# Side-chain changes in a nanobody designed against NapD

The target was NapD from Comamonadaceae, a chaperone involved in the maturation of periplasmic nitrate reductase.

Target sequence: MADELHIASLVVHVLPQALDPVGQALTTMGPVQVHGTHPDGKLVVTLEGPSADFILDQVAHIRLIDGVLNVSLVYQHAEPRQLLNEGVSHD

Starting nanobody (VHH, 117 residues): QLQLVESGGGLVQAGGSLRLSCTASGSYKVAGWFRQGPGKEREFVASIIRSHGTTYYVDSVKGRFTISRDNAKNTLYLQMNSLKSEDTAVYYCAAVLTRLNEVSLHWGKGTRVTVSS

A model of the two together, with the target as the first chain:
Amino acid sequence: MADELHIASLVVHVLPQALDPVGQALTTMGPVQVHGTHPDGKLVVTLEGPSADFILDQVAHIRLIDGVLNVSLVYQHAEPRQLLNEGVSHD
Amino acid sequence: QLQLVESGGGLVQAGGSLRLSCTASGSYKVAGWFRQGPGKEREFVASIIRSHGTTYYVDSVKGRFTISRDNAKNTLYLQMNSLKSEDTAVYYCAAVLTRLNEVSLHWGKGTRVTVSS
Repeated sequence: MADELHIASLVVHVLPQALDPVGQALTTMGPVQVHGTHPDGKLVVTLEGPSADFILDQVAHIRLIDGVLNVSLVYQHAEPRQLLNEGVSHD
Repeated sequence: QLQLVESGGGLVQAGGSLRLSCTASGSYKVAGWFRQGPGKEREFVASIIRSHGTTYYVDSVKGRFTISRDNAKNTLYLQMNSLKSEDTAVYYCAAVLTRLNEVSLHWGKGTRVTVSS
């Protein structure tokens, strides 16, 4: 489809001592937001991007971060973007 | 089963350079390098997203190491410059696949890098 926004929610499971460094690594990723953390080693994260394949690329990248034990894809959907003239879109 | 074969390890003087290679038997989503020094836990070094080449590095190697890939050959590279004795380790190639609802991590056997003064 021409212009869609794909959104996914994840639970990222980490070693408890890795909570802060993984959280920092996630916030340096552009399309990633950390919405909450739990002291036993869980981060609630959203991703957004132009395609489902982009989301899966980001999920795969997160899995490789030091201290990450598992990544669970909880929710994913796509919706049409509202566009300005001639296909330029900014958030 | 995805297989990863590393090469390019060896003995090198401090300040020198070395290039590691890792050939994958098939496609992956993300790949990277980890290392394990004597008596230490395995640590992340660098990674690259196959589809668009975005890279990530641990701070201690930024500016000295460069990860790249050749998608036609399913090969991952790590160019290591300005090597230090602290870089001595077994270097492991790792790759992540996504399949249905599973995210799987695969490892190579490793290649040894020794940095001498």

The site lay mainly along the helical stretch from D53 to L64 of the target, which mixes charged, polar and hydrophobic side chains. It also took in target T28, loop residues M29, S51 and D66, and strand residue V71. Numbering runs sequentially along each chain and follows no antibody scheme.

Nothing here was measured: every structure was predicted, and every binding outcome was inferred from those predictions. Each variant was made from the best design so far, the incumbent, and compared with it. All changes were in the binder.

## V103D

Introducing V103D into the binder decreased its predicted affinity for the target. Neither the starting nanobody nor this variant could be placed on NapD with confidence, so contacts could not explain the result. The change put a negative charge where a small hydrophobic group had been, which is generally costly if the position becomes buried. The starting design remained the incumbent.

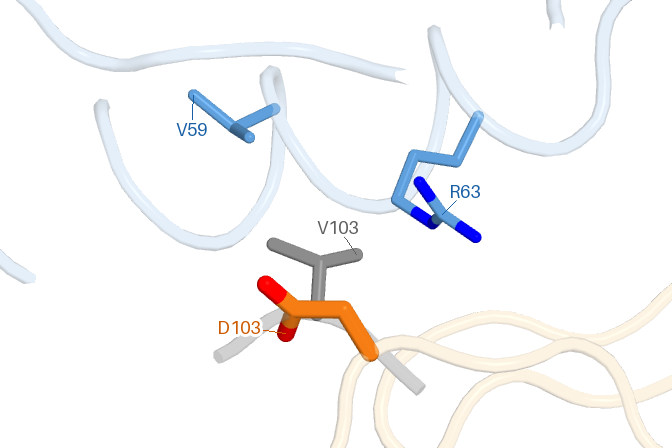
V103D is shown near target V59 and R63, with the old side chain in gray, the new one in orange and target residues in blue. Throughout, dashed lines are the polar contacts of just the one model drawn; the text follows the consensus of the predictions, so the two can differ.

## V30H + G32V + H52Y + Y56Q

With V30H + G32V + H52Y + Y56Q, computed binding weakened relative to the incumbent. These changes added bulk at binder positions 30, 32 and 52 and removed an aromatic ring at 56. The placement on the target was again uncertain, and no single change could be blamed. None was kept.

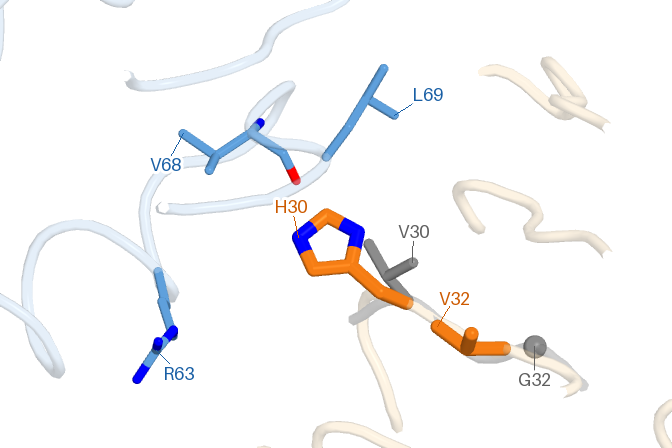
V30H and G32V are shown near target R63, V68 and L69, with the old binder laid onto the new pose.

## I49S

Under the I49S variant, the predicted interaction with the target was strongly favoured. The nanobody now took up a well-defined position, with its S49 resting against target D57 and hydrogen bonding to it. Isoleucine is bulky and offers a carboxylate no polar partner, so a small hydroxyl-bearing side chain plausibly suited this spot better. Without a reliable earlier pose, relief of crowding could not be separated from the gain in polarity. This variant became the incumbent.

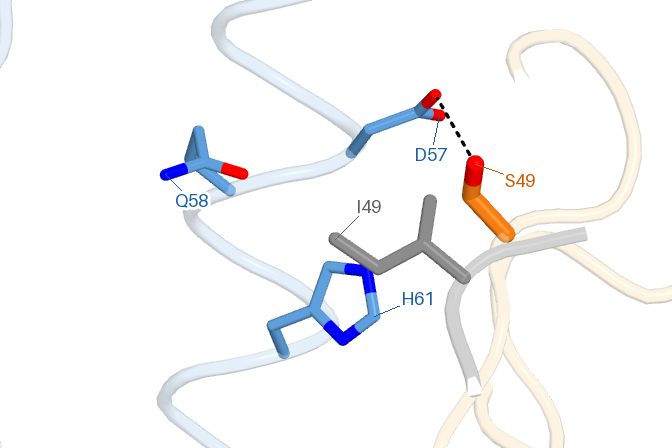
I49S is shown with target D57, Q58 and H61.

## K29R

For the K29R variant, the modelled strength of binding grew. Lysine and arginine made the same contacts with the target: salt bridges to D53 and D57, a hydrogen bond to the D53 backbone, and packing against L56, D57 and A60. The contacts therefore did not explain the gain, although arginine's broad guanidinium group may span neighbouring carboxylates more comfortably. Binder S49 lost its hydrogen bond to target D57, which suggested that this bond was dispensable. K29R was carried forward alongside I49S.

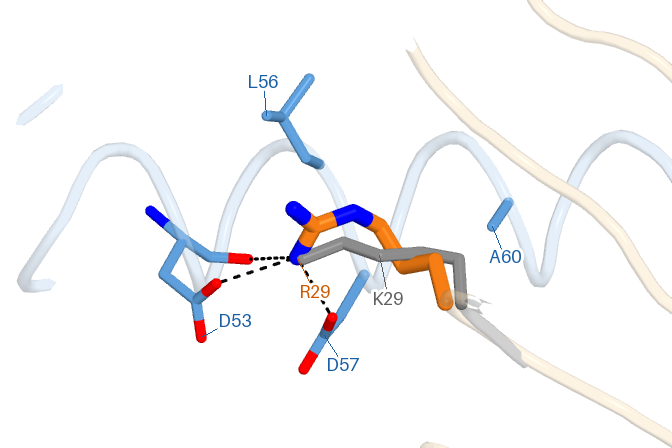
K29R is shown with target D53, L56, D57 and A60.

## R29S

Introducing R29S greatly decreased the binder's predicted affinity. The short serine only grazed target D57 and A60, giving up arginine's salt bridges, backbone hydrogen bond and close packing. Binder Y56 also lost its hydrogen bond to target Q58. Charge and reach had gone together, so this variant alone could not show which mattered more. R29 stayed.

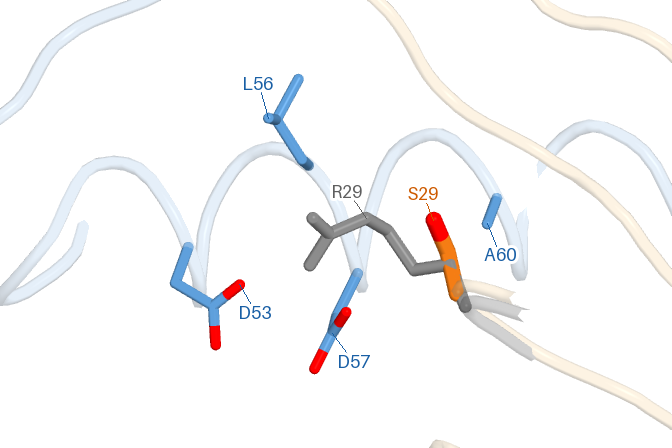
R29S is shown with target D53, L56, D57 and A60.

## Y56V

For Y56V, the prediction was weaker binding than the incumbent's. The tyrosine had lain against target M29 and H61 and hydrogen bonded to Q58, whereas valine scarcely reached H61. Binder V30 and S49 also slipped off target D57, and binder R29 lost its bond to the target D53 backbone. New packing between binder V103 and target V59 apparently did not make up the difference, and Y56 was retained.

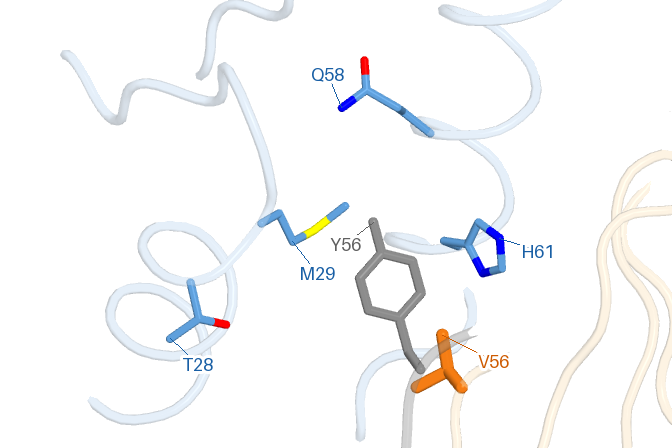
Y56V is shown with target T28, M29, Q58 and H61.

## S49V

Under S49V, interaction with the target was predicted to be strongly disfavoured. Serine had fitted against target D57, but valine made only glancing contact with D57 and H61. The losses spread to the packing of binder V30 on target D57, that of binder F44 on target L64, and the bond from binder R29 to the target D53 backbone. Isoleucine and valine are both hydrophobic and branch close to the backbone, and both fared far worse than serine. The position seemed to need something small and polar, and S49 stayed.

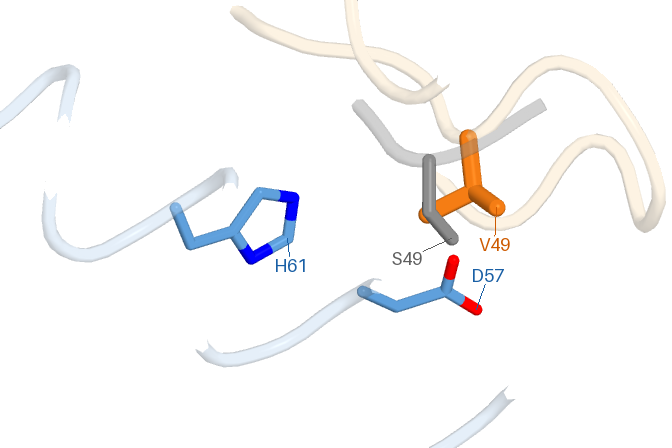
S49V is shown with target D57 and H61.

## H52G

For the H52G variant, computed binding strength shrank sharply. Histidine had hydrogen bonded to target D57, while glycine made no lasting contact. Binder R50 gained a salt bridge to target D53, but binder F44 left target L64, and binder T54 and Y56 lost their hydrogen bonds to target H61 and Q58, respectively. Glycine makes a backbone more flexible, so a loosened loop may have caused these wider losses. The change was dropped.

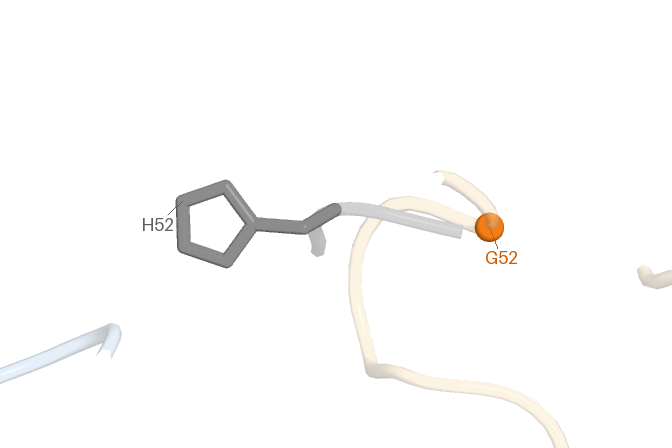
H52G is shown with the old binder laid onto the new pose and no target residue close enough to draw.

## H52G + Y56R + A94V + L105Y

Introducing H52G + Y56R + A94V + L105Y greatly decreased the expected affinity, and the complex could no longer be modelled reliably. In the incumbent, binder H52 and Y56 had supplied hydrogen bonds, binder A94 had brushed target L64, and binder L105 had leaned on target R63. H52G had already been damaging alone and may have accounted for much of the loss, leaving the other changes unresolved. The incumbent stood.

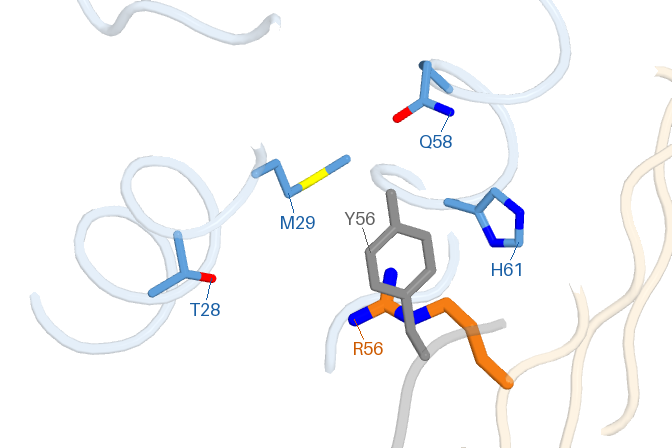
Y56R is shown with target T28, M29, Q58 and H61.

## S47H

With S47H, predicted binding weakened greatly relative to the incumbent. Serine's hydrogen bond to target H61 gave way to histidine packing against H61 and L64. Meanwhile, binder F44 lost its contact with target L64, and binder T54 lost its backbone hydrogen bond to target H61. Around target D57, binder S49 traded packing for a hydrogen bond and binder H52 gained packing. The larger ring probably made its own contacts at its neighbours' expense, and S47 was kept.

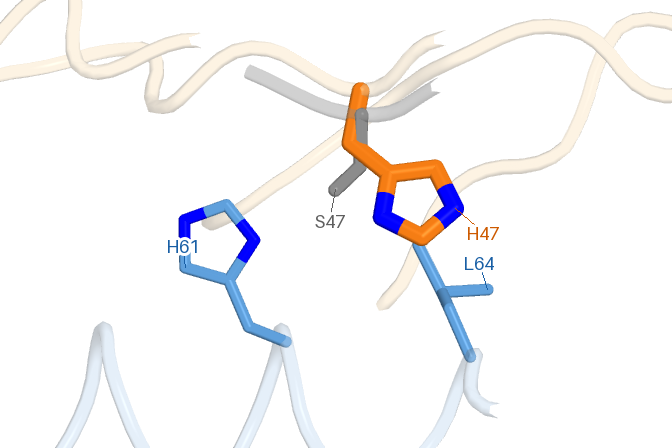
S47H is shown with target H61 and L64.

## N101Y

Under the N101Y variant, the modelled interaction was essentially unaffected. Asparagine had only skimmed target L73, and tyrosine packed against it more fully. An aromatic ring is a reasonable partner for leucine, but this contact, apparently at the margin of the site, brought no clear benefit. The incumbent kept N101.

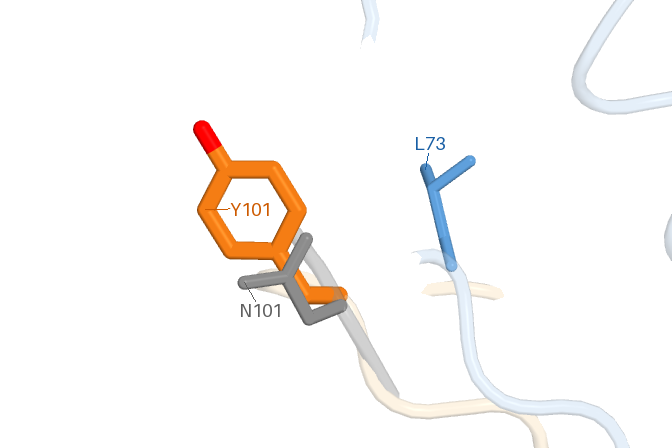
N101Y is shown with target L73.

## R29N

For R29N, the predicted strength of binding shrank. Asparagine hydrogen bonded to target D57 but lacked arginine's salt bridges and its packing along the helix. Elsewhere, binder H52 settled against target F54 and binder T98 against target L56. The penalty was smaller than with serine, perhaps because a polar link to the acidic patch survived. R29 remained in place.

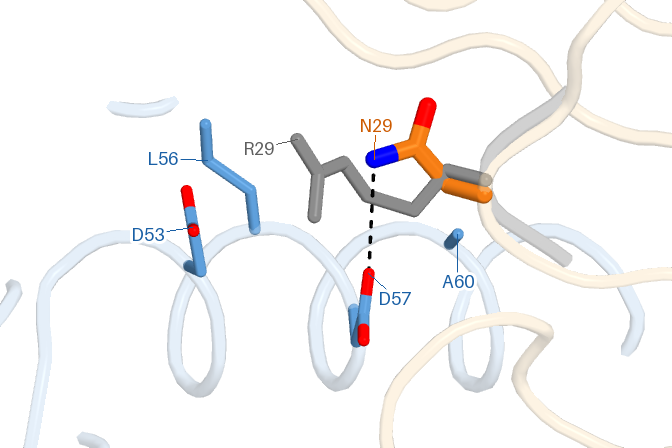
R29N is shown with target D53, L56, D57 and A60.

## R29K + V30I + T54H + V103T

Introducing R29K + V30I + T54H + V103T sharply decreased the computed affinity and left no trustworthy pose. Beforehand, binder V30 had sat against target D57, A60 and H61, binder T54 had made a backbone hydrogen bond to target H61, and binder V103 had rested on target R63. Returning to lysine undid an earlier gain, and the larger residues at binder positions 30 and 54 may have added crowding, but their effects were not isolated. All were discarded.

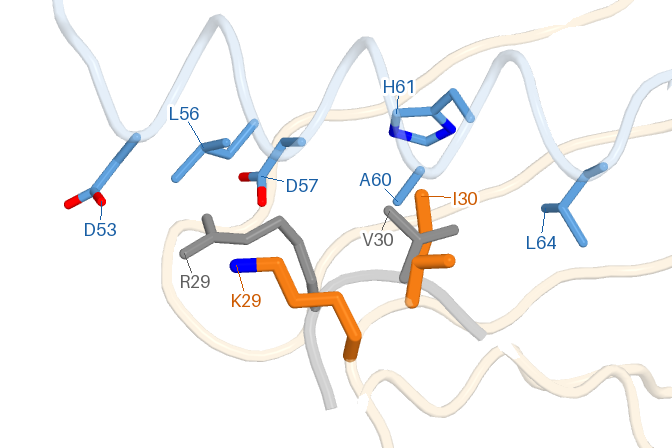
R29K and V30I are shown with target D53, L56, D57, A60, H61 and L64.

## H52R

With H52R, predicted binding was about unchanged relative to the incumbent. In place of histidine's hydrogen bond to target D57, arginine formed a salt bridge to target D53 and lay against F54. Binder S49 lost its packing on target D57, and binder T54 its backbone bond to target H61. Gains and losses may have cancelled, so a new salt bridge did not guarantee progress. H52 stayed in the incumbent.

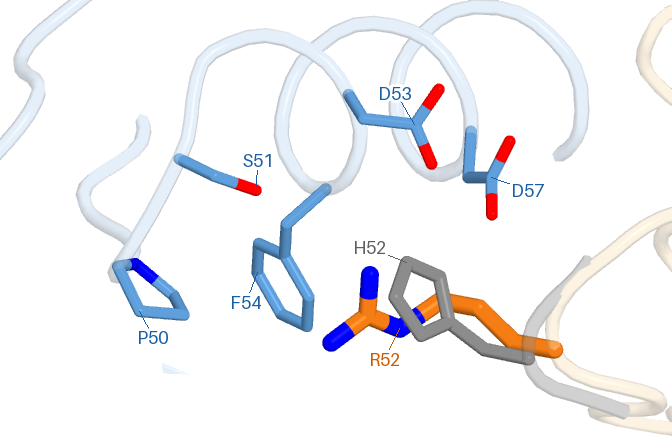
H52R is shown with target P50, S51, D53, F54 and D57.

## V30A + R50W + H52L + T98L

Under V30A + R50W + H52L + T98L, the computed interaction was disfavoured. Binder A30 kept valine's contact with target A60 but no longer reached D57 or H61. Binder W50 just touched target D57, where arginine had had no steady partner. Binder L52 packed against target F54 and made a backbone hydrogen bond to D57, while binder L98 sat against target L56 and V59, replacing threonine's light contacts.

Elsewhere, binder S49 regained its hydrogen bond to target D57, binder S51 met target D53, and binder Y56 left target M29. The added contacts did not amount to a better design, though the responsible change could not be identified. The incumbent held.

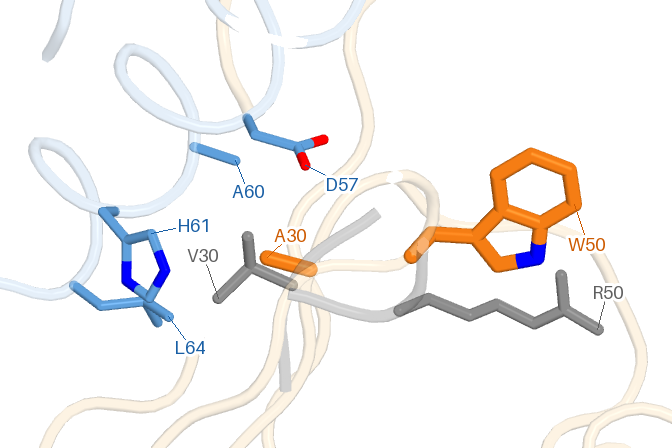
V30A and R50W are shown with target D57, A60, H61 and L64.

## R29M

For the R29M variant, modelled binding strength shrank greatly. Methionine preserved the packing against target L56, D57 and A60 but made neither the salt bridges nor the backbone hydrogen bond. Binder V30, S49 and H52 rearranged their contacts with target D57, and binder Y56 lost its bond to target Q58. A long nonpolar chain thus paid a larger penalty than the short, polar asparagine, suggesting that arginine's value lay chiefly in its charged, hydrogen-bonding tip. R29 was retained.

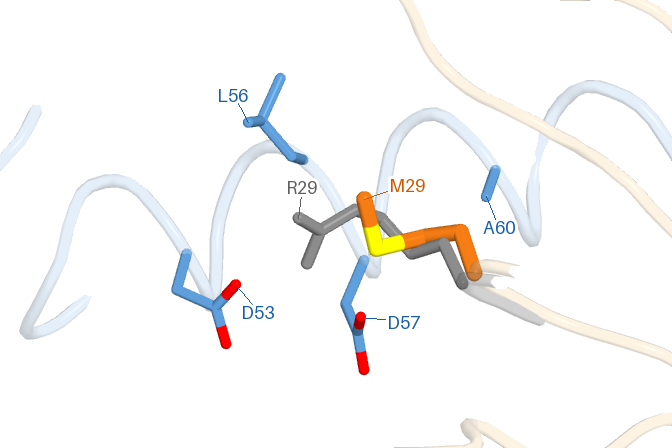
R29M is shown with target D53, L56, D57 and A60.

## H52R + T98I + L100G + V103M

Introducing H52R + T98I + L100G + V103M increased the binder's predicted affinity. Where histidine had bonded only to target D57, binder R52 formed salt bridges to target D53 and D57, hydrogen bonded to target S51 and lay against target F54. Binder I98 packed against target L56, which threonine had merely brushed, and binder M103 kept valine's contact with target R63 while also reaching V71. Binder G100 gave up leucine's faint contact with target L73, and binder R29 lost its bond to the target D53 backbone.

H52R alone had been about neutral, so the gain presumably needed at least one accompanying change, whether through better hydrophobic packing or better placement of the arginine. The whole set was carried into the new incumbent.

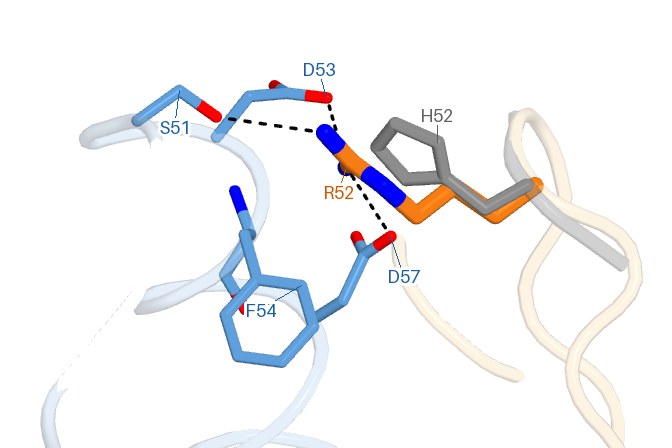
H52R is shown with target S51, D53, F54 and D57.

## Y56V in the new incumbent

With Y56V in this background, computed binding weakened relative to the incumbent. Valine packed against target H61 but lost tyrosine's contact with M29 and its hydrogen bond to Q58. This time no other contacts shifted, which strengthened the inference that tyrosine's own reach and hydroxyl mattered. Y56 stayed.

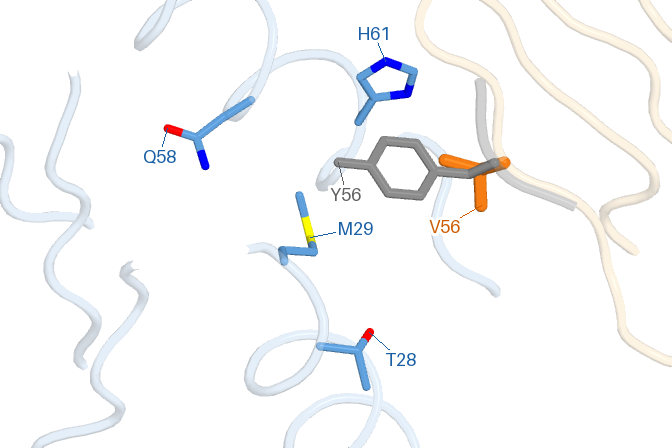
Y56V is shown with target T28, M29, Q58 and H61.

## L97T

Under the L97T variant, interaction with the target was predicted to be largely unaffected. Neither leucine nor threonine made a persistent contact with NapD, consistent with a side chain lying outside the interface. The incumbent kept L97.

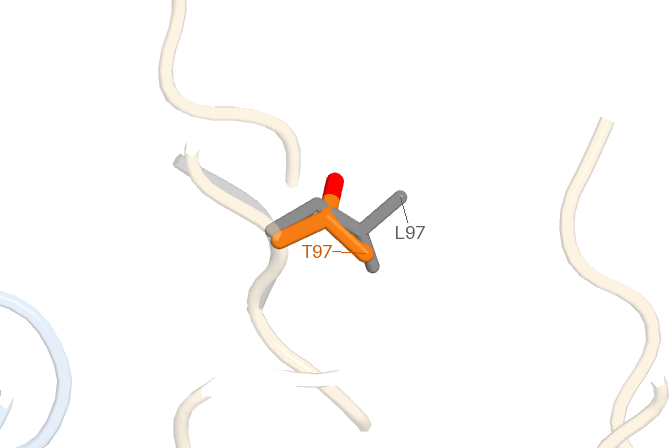
L97T is shown with no target residue close enough to draw.

## The final design: K29R + I49S + H52R + T98I + L100G + V103M

The best design overall combined I49S, K29R and the set H52R + T98I + L100G + V103M. It was predicted to bind far better than the starting nanobody, and its interface was modelled with confidence.

Final sequence: QLQLVESGGGLVQAGGSLRLSCTASGSYRVAGWFRQGPGKEREFVASISRSRGTTYYVDSVKGRFTISRDNAKNTLYLQMNSLKSEDTAVYYCAAVLIRGNEMSLHWGKGTRVTVSS

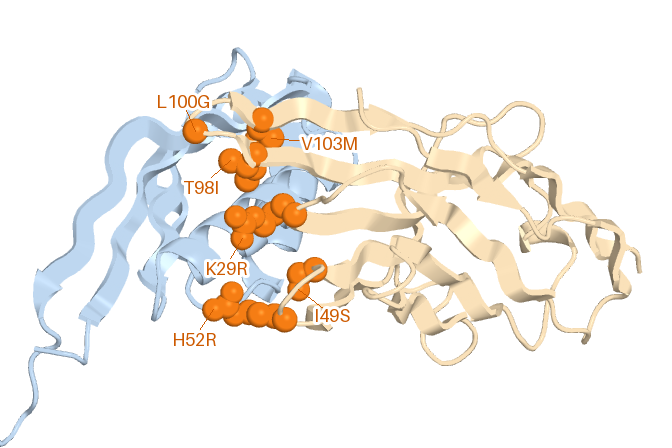
The whole final complex is shown with the target in pale blue, the binder in pale orange and the side chains that differ from the start as orange spheres.

## What the predictions favoured against NapD

The predictions favoured long, positively charged side chains facing target D53 and D57. Arginine was the best residue tried at binder position 29, ahead of lysine, while uncharged replacements lost ground even when they preserved packing. At binder position 52, histidine and arginine both served, with arginine belonging to the best combination.

Close to target D57 and H61, the models preferred small polar residues, namely serine at binder positions 49 and 47. Binder position 56 did best with tyrosine, which could lie against target M29 and H61 while hydrogen bonding to Q58.

Hydrophobic binder residues covered the rest of the site. Binder V30 met target D57, A60 and H61, and binder F34, F44 and V96 gathered around target L64, with F44 also making a backbone hydrogen bond to target D66. Binder I98 covered target L56, and binder M103 and L105 lay along target R63. Their individual contributions were mostly untested, and the changes tried alone at binder positions 97 and 101 made little difference.

The predictions argued against removing the charge at binder position 29, and against a bulky ring at 47, branched hydrophobic residues at 49, glycine at 52, valine at 56 and, on the evidence of an uncertain pose, aspartate at 103. They favoured a nanobody that met the acidic patch with positive charge and kept its closest polar side chains small enough for the surrounding packing to stay intact.